The target is profilin from Trichocomaceae.

Target sequence: MSWDGYLSQHIVGSGLVDQAILIDQSGQSVWGKASDVELTPEEMNKIAFAFNDPTAAQESGITVGGKKYFFGWIDEPADKIPVLFCAMGKEGIIAAKCTSSILVSHFPDTVPANRAVTLITQQAKYLIDNNL

Starting minibinder sequence: DEEEEDERRFKELYREYIRLFRAKLKAKSPEEREILRKLMKKAFDEFVEFMAEVDDEEYERLARVIEKLQ

Modelled complex:
């Protein structure tokens, strides 16, 4: 199964997010996407860097597809999966830092954010279990 | 006026969220960290709920105010 197929079937197909993009952990390349939205190199780099130091994200927000989202938090539950949460009204961006990749998603205003976070965390665990 | 009141409320909500975010980073125990994490997330949710009720033009204006708070 291709990366695009995986994202479409298992992540967007859940109905809890409407866009998903998988990028390398350094934020320099796209592995696959199920999204009409393109991440620019600057957008990818800023997402990846926020996991190291969220200062710029707090000051300027996180931009995805040219839209600015307010930075909310990065959680590391006891299992050590860093999950980034940003919001623009009732919709938002959830990104999870995996072993070799970052899973970036967008949830629409029709989906409770906590359910989208749960899905993305579960999928990140799957990727990490496969060294990805 | 309404724009001034909206900007005042925006600043209150955003500053409280930032205060709690910073306090969580400085937490000295797992118990304190968990309390601050919950408070920070609740403060962020209140901020986002306020922002969800403004129209697009006002949203963009208020979002630029964050740059002035930095």
């Amino acid at each position: 199964m291709s990366w695009d197929g995986y994202l479409s079937q298992h992540i967007v197909g859940s109905g809890l997010v409407d866009q998903a993009i998988l990028i390398d952990q350094s934020g320099q390349s796209v592995w696959g996407k199920a999204s009409d939205v393109e991440l620019t190199p600057e957008e990818m780099n800023k997402i990846a860097f926020a996991f190291n130091d969220p200062t710029a994200a707090q000051e300027s927000g996180i931009t995805v597809g040219g839209k600015k989202y307010f930075f909310g938090w990065i959680d590391e539950p006891a299992d050590k999966i860093p999950v980034l949460f940003c919001a623009m009204g009732k919709e938002g961006i959830i990104a999870a830092k995996c072993t070799s990749s970052i899973l970036v998603s967008h949830f629409p205003d029709t989906v409770p954010a906590n359910r989208a976070v749960t899905l993305i965390t579960q999928q990140a665990k799957y990727l990490i279990d496969n060294n990805l | 006026d309404e724009e001034e009141e909206d900007e005042r409320r925006f600043k209150e909500l955003y500053r409280e969220y930032i205060r709690l975010f910073r306090a969580k980073l400085k937490a000295k125990s797992p118990e304190e960290r968990e309390i601050l994490r919950k408070l920070m997330k609740k403060a962020f949710d209140e901020f986002v709920e306020f922002m969800a009720e403004v129209d697009d033009e006002e949203y963009e204006r208020l979002a630029r105010v964050i740059e002035k708070l930095q």

Nothing here is measured in a lab: every structure is a computed prediction, and so is the effect of every edit.

The first candidate carries F21I, in the binder's helix 1, and is predicted to destabilize the complex. F21 rests against target Q58 and F71. With isoleucine there, the binder cannot be placed reliably, so there are no new contacts to read. A shorter, branched side chain probably cannot cover the same surface as the ring. The starting sequence remains the working design.

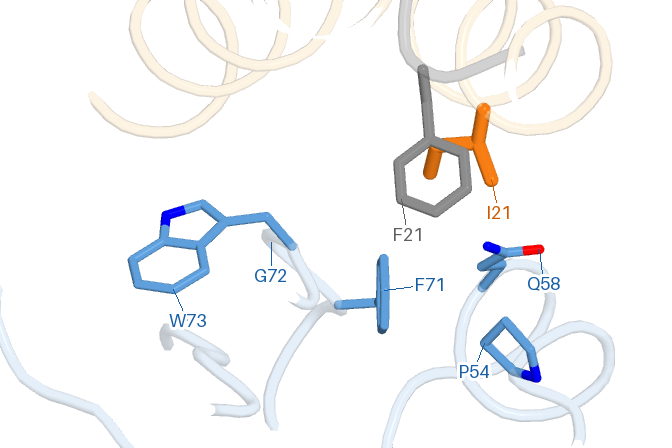
F21I, with the old side chain in gray, the new one in orange, and target P54, Q58, F71, G72 and W73 in blue. These views use one predicted model apiece and draw its polar contacts as dashes; the discussion ignores those that don't recur across predictions.

K41R, in helix 2, leaves predicted stability essentially unchanged. Lysine lies against target W73 and forms a salt bridge with target D75, and arginine does the same. Both offer a long carbon chain with a positive tip, which may explain the tie. The working design keeps K41.

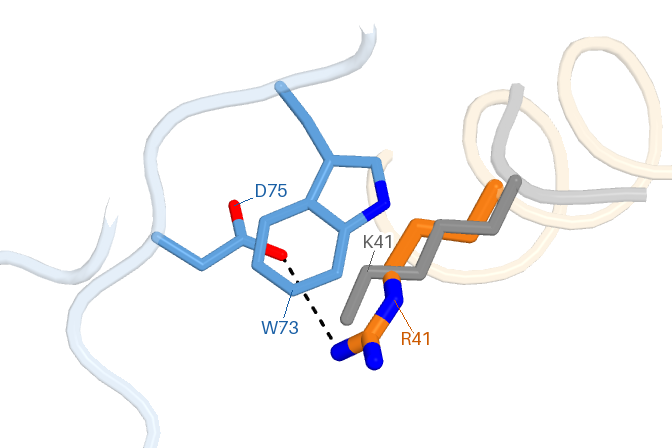
K41R beside target W73 and D75.

A63Y, in helix 3, is predicted to stabilize the complex greatly. Alanine touches only target F70. Tyrosine spreads across target K68, Y69 and F70 and hydrogen bonds to the backbone of target S60, I62 and Y69. Elsewhere, binder F10 reaches target F70, while target K68 gains a backbone hydrogen bond from binder Y59 and a salt bridge with binder E60. The ring seems to fill unused space and deliver its hydroxyl to exposed backbone. This candidate becomes the working design.

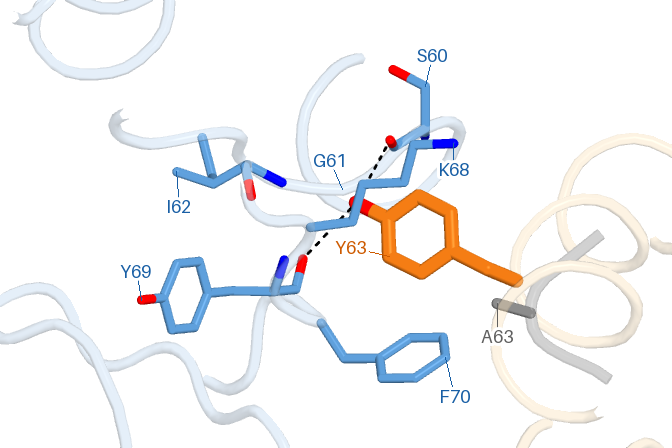
A63Y among target S60, G61, I62, K68, Y69 and F70.

Pairing K41T with E60A, in helix 3, brings a large predicted destabilization. Neither new side chain is charged, so the salt bridges from binder K41 to target D75 and from binder E60 to target K68 cannot survive. No dependable binding arrangement emerges, and the two effects cannot be separated. Both edits are dropped.

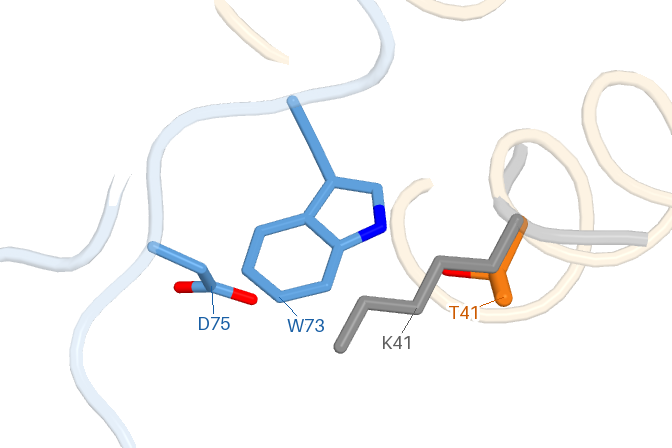
K41T near target W73 and D75.

The next candidate combines K41R with Y59F, in helix 3, and is predicted to destabilize the complex strongly. R41 keeps lysine's contacts. F59 still touches target M88 but loses target F70 and, lacking a hydroxyl, the hydrogen bond to the target K68 backbone. The binder shifts, and its E60 salt bridge breaks. Since K41R was neutral in an earlier background, Y59F is the likelier cause, though it is not tested alone. Neither is kept.

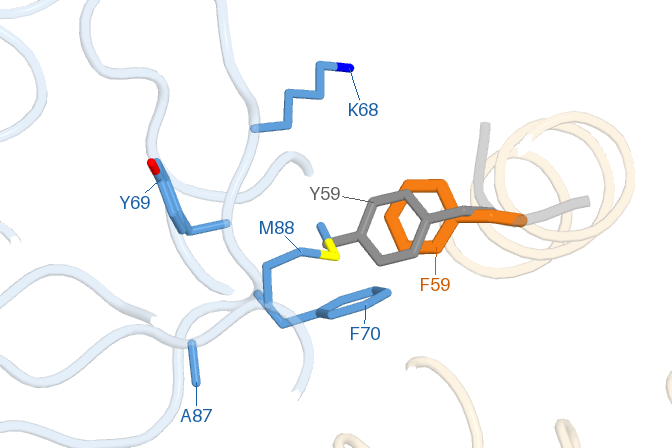
Y59F with target K68, Y69, F70, A87 and M88.

Q70R, in the loop at the binder's end, makes no appreciable difference to predicted stability. Glutamine already leans on target E59, and arginine adds a salt bridge to it. An ion pair at a chain end may gain little because water competes for both charges. The binder retains Q70.

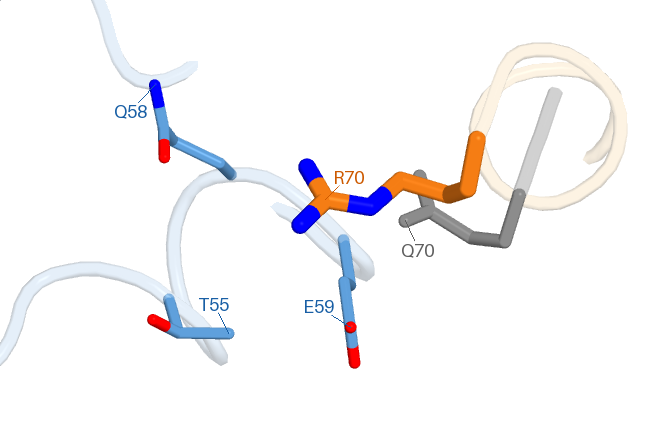
Q70R near target T55, Q58 and E59.

With Y59K, the complex is predicted to be greatly destabilized. Tyrosine bonds to the target K68 backbone and sits against target F70 and M88, whereas lysine finds no lasting partner. Binder E60 also loses its salt bridge. A flexible, positive side chain appears ill suited to this nonpolar patch beside a target lysine, and Y59 stays.

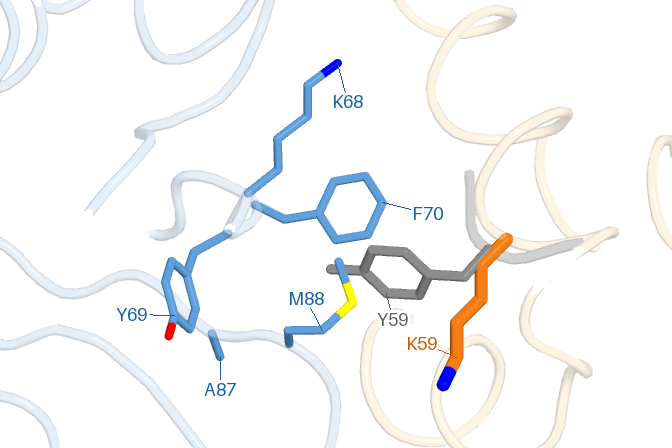
Y59K with target K68, Y69, F70, A87 and M88.

F21L together with R37N, in helix 2, is predicted to destabilize the complex severely. Leucine keeps the ring's contact with target Q58 but gives up target P54 and F71. Asparagine replaces arginine's packing and salt bridge at target D75 with a hydrogen bond. Either shortened side chain could be responsible, and the pair is set aside.

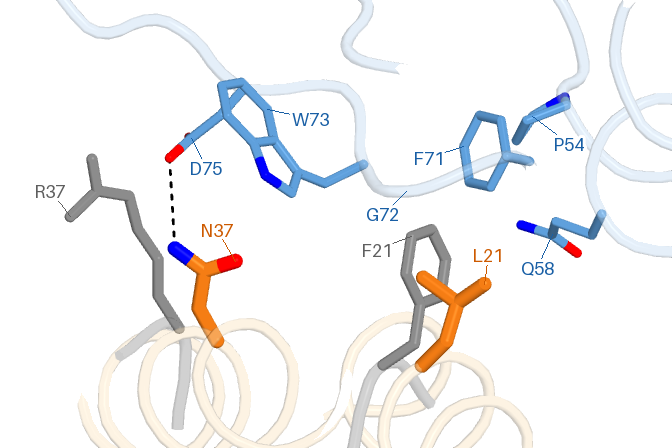
F21L and R37N with target P54, Q58, F71, G72, W73 and D75.

A candidate with F44A and M51W, both in helix 2, is predicted to be strongly destabilizing. F44 spans target F70, F71, G72, F85 and A87, and binder M51 meets target F70. The edited binder has no trustworthy placement. Alanine may leave a cavity and tryptophan may crowd its surroundings, but neither idea is tested separately. The working design is unchanged.

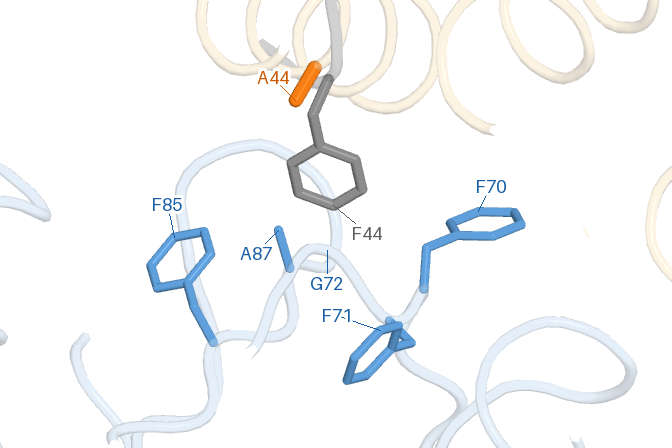
F44A laid onto the earlier design's pose, with target F70, F71, G72, F85 and A87.

For F10M in helix 1 plus K41F, the prediction is a large destabilization. Methionine fails to hold the contact that F10 makes with target F70. F41 still lies on target W73 but cannot form a salt bridge with target D75. Binder Y59 and E60 lose their polar links to target K68, which pairs with binder E67 instead. Both edits remove an interaction, so either may contribute, and neither goes forward.

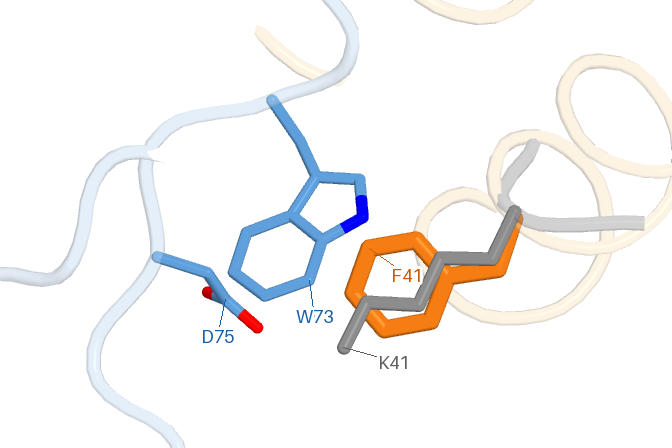
K41F beside target W73 and D75.

R37L is predicted to stabilize the complex by a wide margin. Leucine gives up arginine's salt bridge with target D75 but stays in contact with that residue. Binder K41, already paired with target D75, now lies against it as well. At target Q58, binder Y14 adds a hydrogen bond and binder Y17 makes contact. Perhaps K41 satisfies the charge well enough, and leucine lets the helices seat more closely. The working design now holds A63Y and R37L.

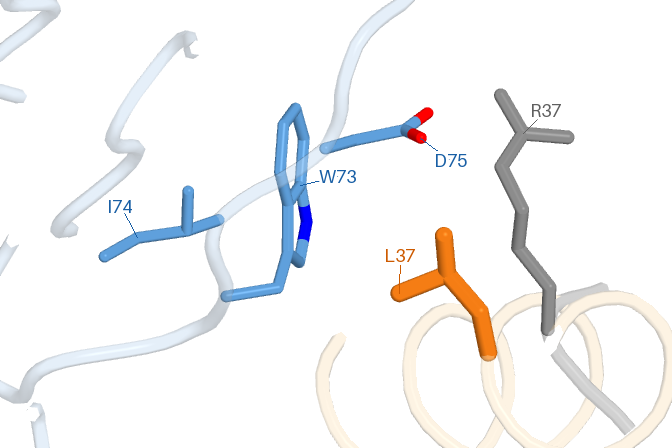
R37L next to target W73, I74 and D75.

Combining L37V with E67R, in helix 3, is predicted to destabilize the complex greatly. Valine only grazes target D75, and the newly gained contacts of binder Y14 and Y17 with target Q58 disappear. Binder position 67 hardly reaches target E59 and S60 with either side chain. The contacts point toward valine's shorter reach, although the charge reversal may also matter. Both edits are discarded.

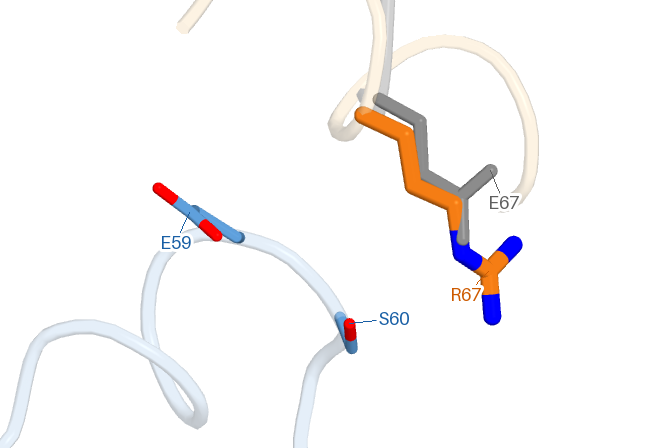
E67R near target E59 and S60.

A large destabilization is predicted when F47Y, in helix 2, accompanies E60Q. Beforehand, binder F47 touches target F70 and binder E60 pairs with target K68; afterward, the binder's placement is too uncertain to give contacts. A hydroxyl in nonpolar surroundings or the missing negative charge could each be the cause. The working design takes neither edit.

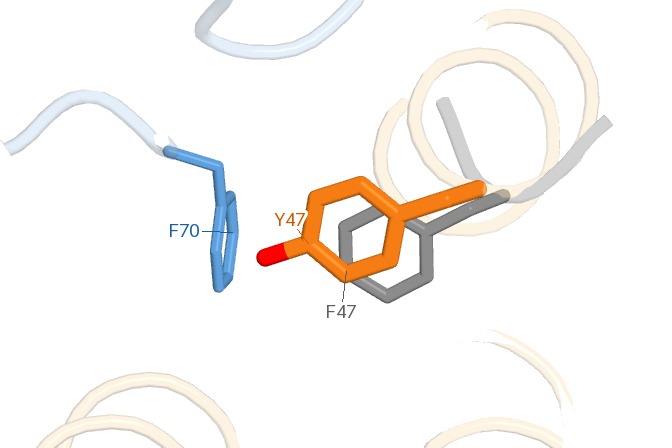
F47Y laid onto the earlier design's pose, beside target F70.

L37I alone gives a large predicted destabilization. Like valine, isoleucine scarcely meets target D75, and the same contacts with target Q58 are lost. Leucine and isoleucine contain identical atoms, so shape is the likely explanation: branching next to the backbone puts less bulk at the tip and suits a helix less well. L37 remains.

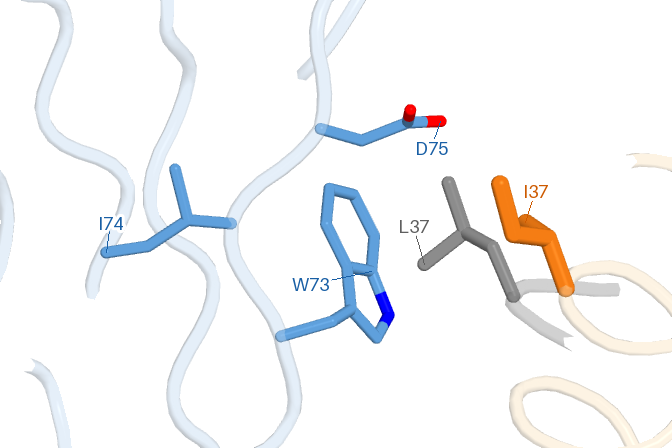
L37I next to target W73, I74 and D75.

The candidate bearing F10H and L37W is predicted to destabilize the complex sharply. Tryptophan extends beyond target D75 to target I74, E76 and P77 and bonds to the target I74 backbone, while binder K24 and R33 form salt bridges with target E76. However, histidine loses hold of target F70, and binder Y14 loses its bond to the target Q58 backbone. Gains at one edge may come at the expense of the rest, though each edit's share is unknown. Neither is adopted.

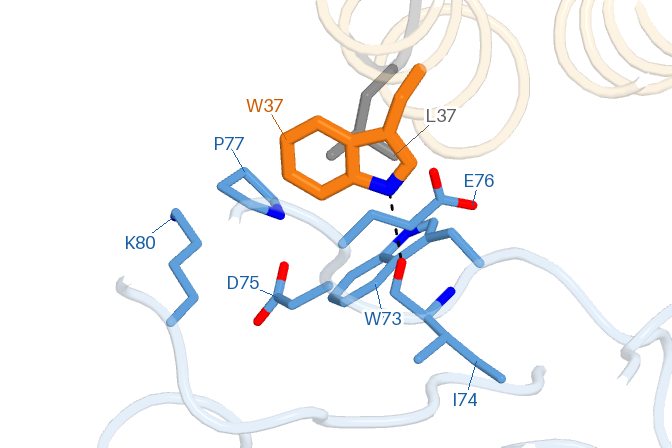
L37W with target W73, I74, D75, E76, P77 and K80.

F21Y is expected to destabilize the complex substantially. In the working design, the ring touches target P54 and Q58; tyrosine touches target Q58 and F71 instead. Binder Y14 and Y17 lose contacts with target Q58, and binder L37 leaves target D75. The added hydroxyl gains no hydrogen bond to the target and may push the ring out of position. F21 is retained.

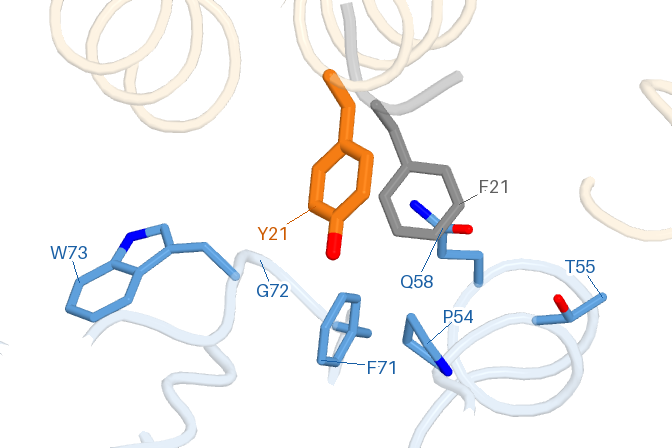
F21Y among target P54, T55, Q58, F71, G72 and W73.

For I18F, in helix 1, a strong destabilization is predicted. Isoleucine merely brushes target Q58, and phenylalanine meets it fully. Yet binder Y59 loses its bond to the target K68 backbone, binder I66 leaves target S60, and binder Q70 loses a hydrogen bond to target Q58. The extra bulk may disturb how helix 3 sits, and the edit is dropped.

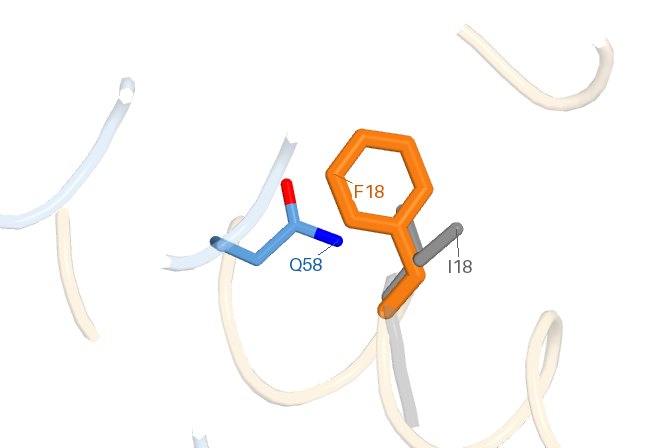
I18F beside target Q58.

V48Q in helix 2, together with I66K in helix 3, is predicted to stabilize the complex. Glutamine keeps valine's contacts with target A87 and G89 and adds a hydrogen bond to the G89 backbone. Lysine still touches target F70, trading isoleucine's packing against target E59 and S60 for a bond to the E59 backbone. Binder Y14 and Y63 each lose a backbone bond, while binder I18 and F21 gain contacts. Polar tips reaching target backbone may explain the gain, but neither edit is isolated. Both join the working design.

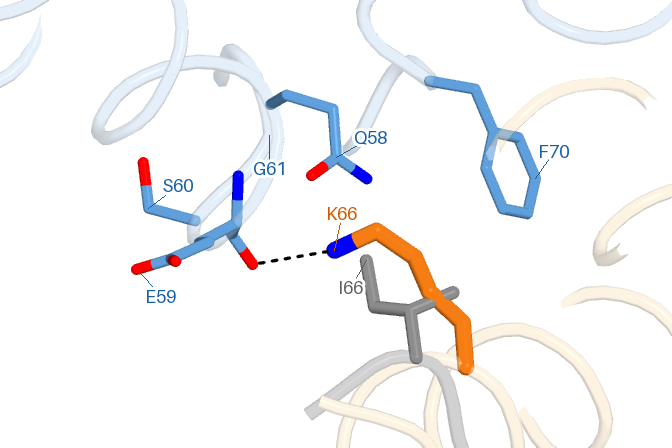
I66K with target Q58, E59, S60, G61 and F70.

F50H, in helix 2, leaves predicted stability about where it is. Neither side chain makes a lasting contact with the target, which fits the lack of effect. F50 stays.

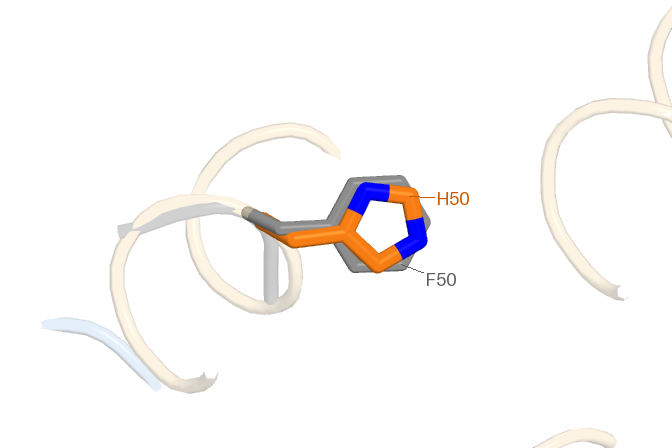
F50H, with no target residue close enough to be drawn.

The best design overall carries R37L, V48Q, A63Y and I66K, and its complex is predicted to be far more stable than the starting one.

Final sequence: DEEEEDERRFKELYREYIRLFRAKLKAKSPEEREILLKLMKKAFDEFQEFMAEVDDEEYERLYRVKEKLQ

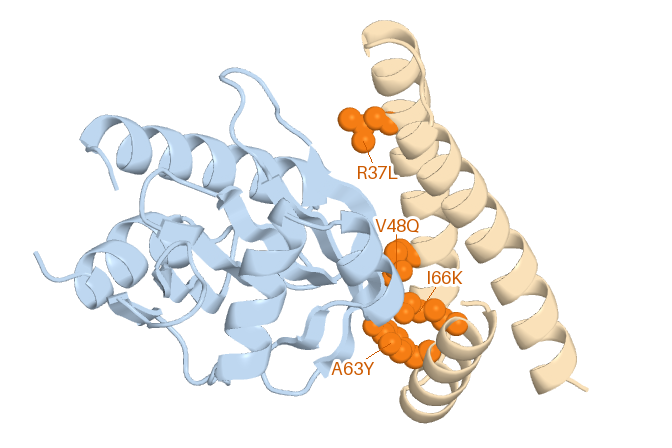
The whole final complex, with the target in pale blue, the binder in pale orange, and the side chains that differ from the start as orange spheres.

The predictions favor a binder that surrounds target F70 with aromatic and nonpolar side chains, here binder F10, Y14, F44, F47, M51, Y59 and Y63. They also favor polar tips that reach target backbone: tyrosine at binder positions 59 and 63, and Q48 and K66 as a pair. Binder Y17, never edited, makes similar bonds. Near target W73 and D75, the preference is for a long positive side chain at binder position 41 and leucine at 37. Beside target P54 and Q58, binder position 21 does best with phenylalanine.

The predictions disfavor isoleucine at binder positions 21 and 37, tyrosine at 21, phenylalanine at 18 and lysine at 59. Candidates that shrink binder F44, replace F10 or remove the charge of K41 or E60 also fare poorly, though always alongside a second edit. An added contact or salt bridge does not by itself bring a predicted gain, so each edit is best judged by what happens across the whole interface.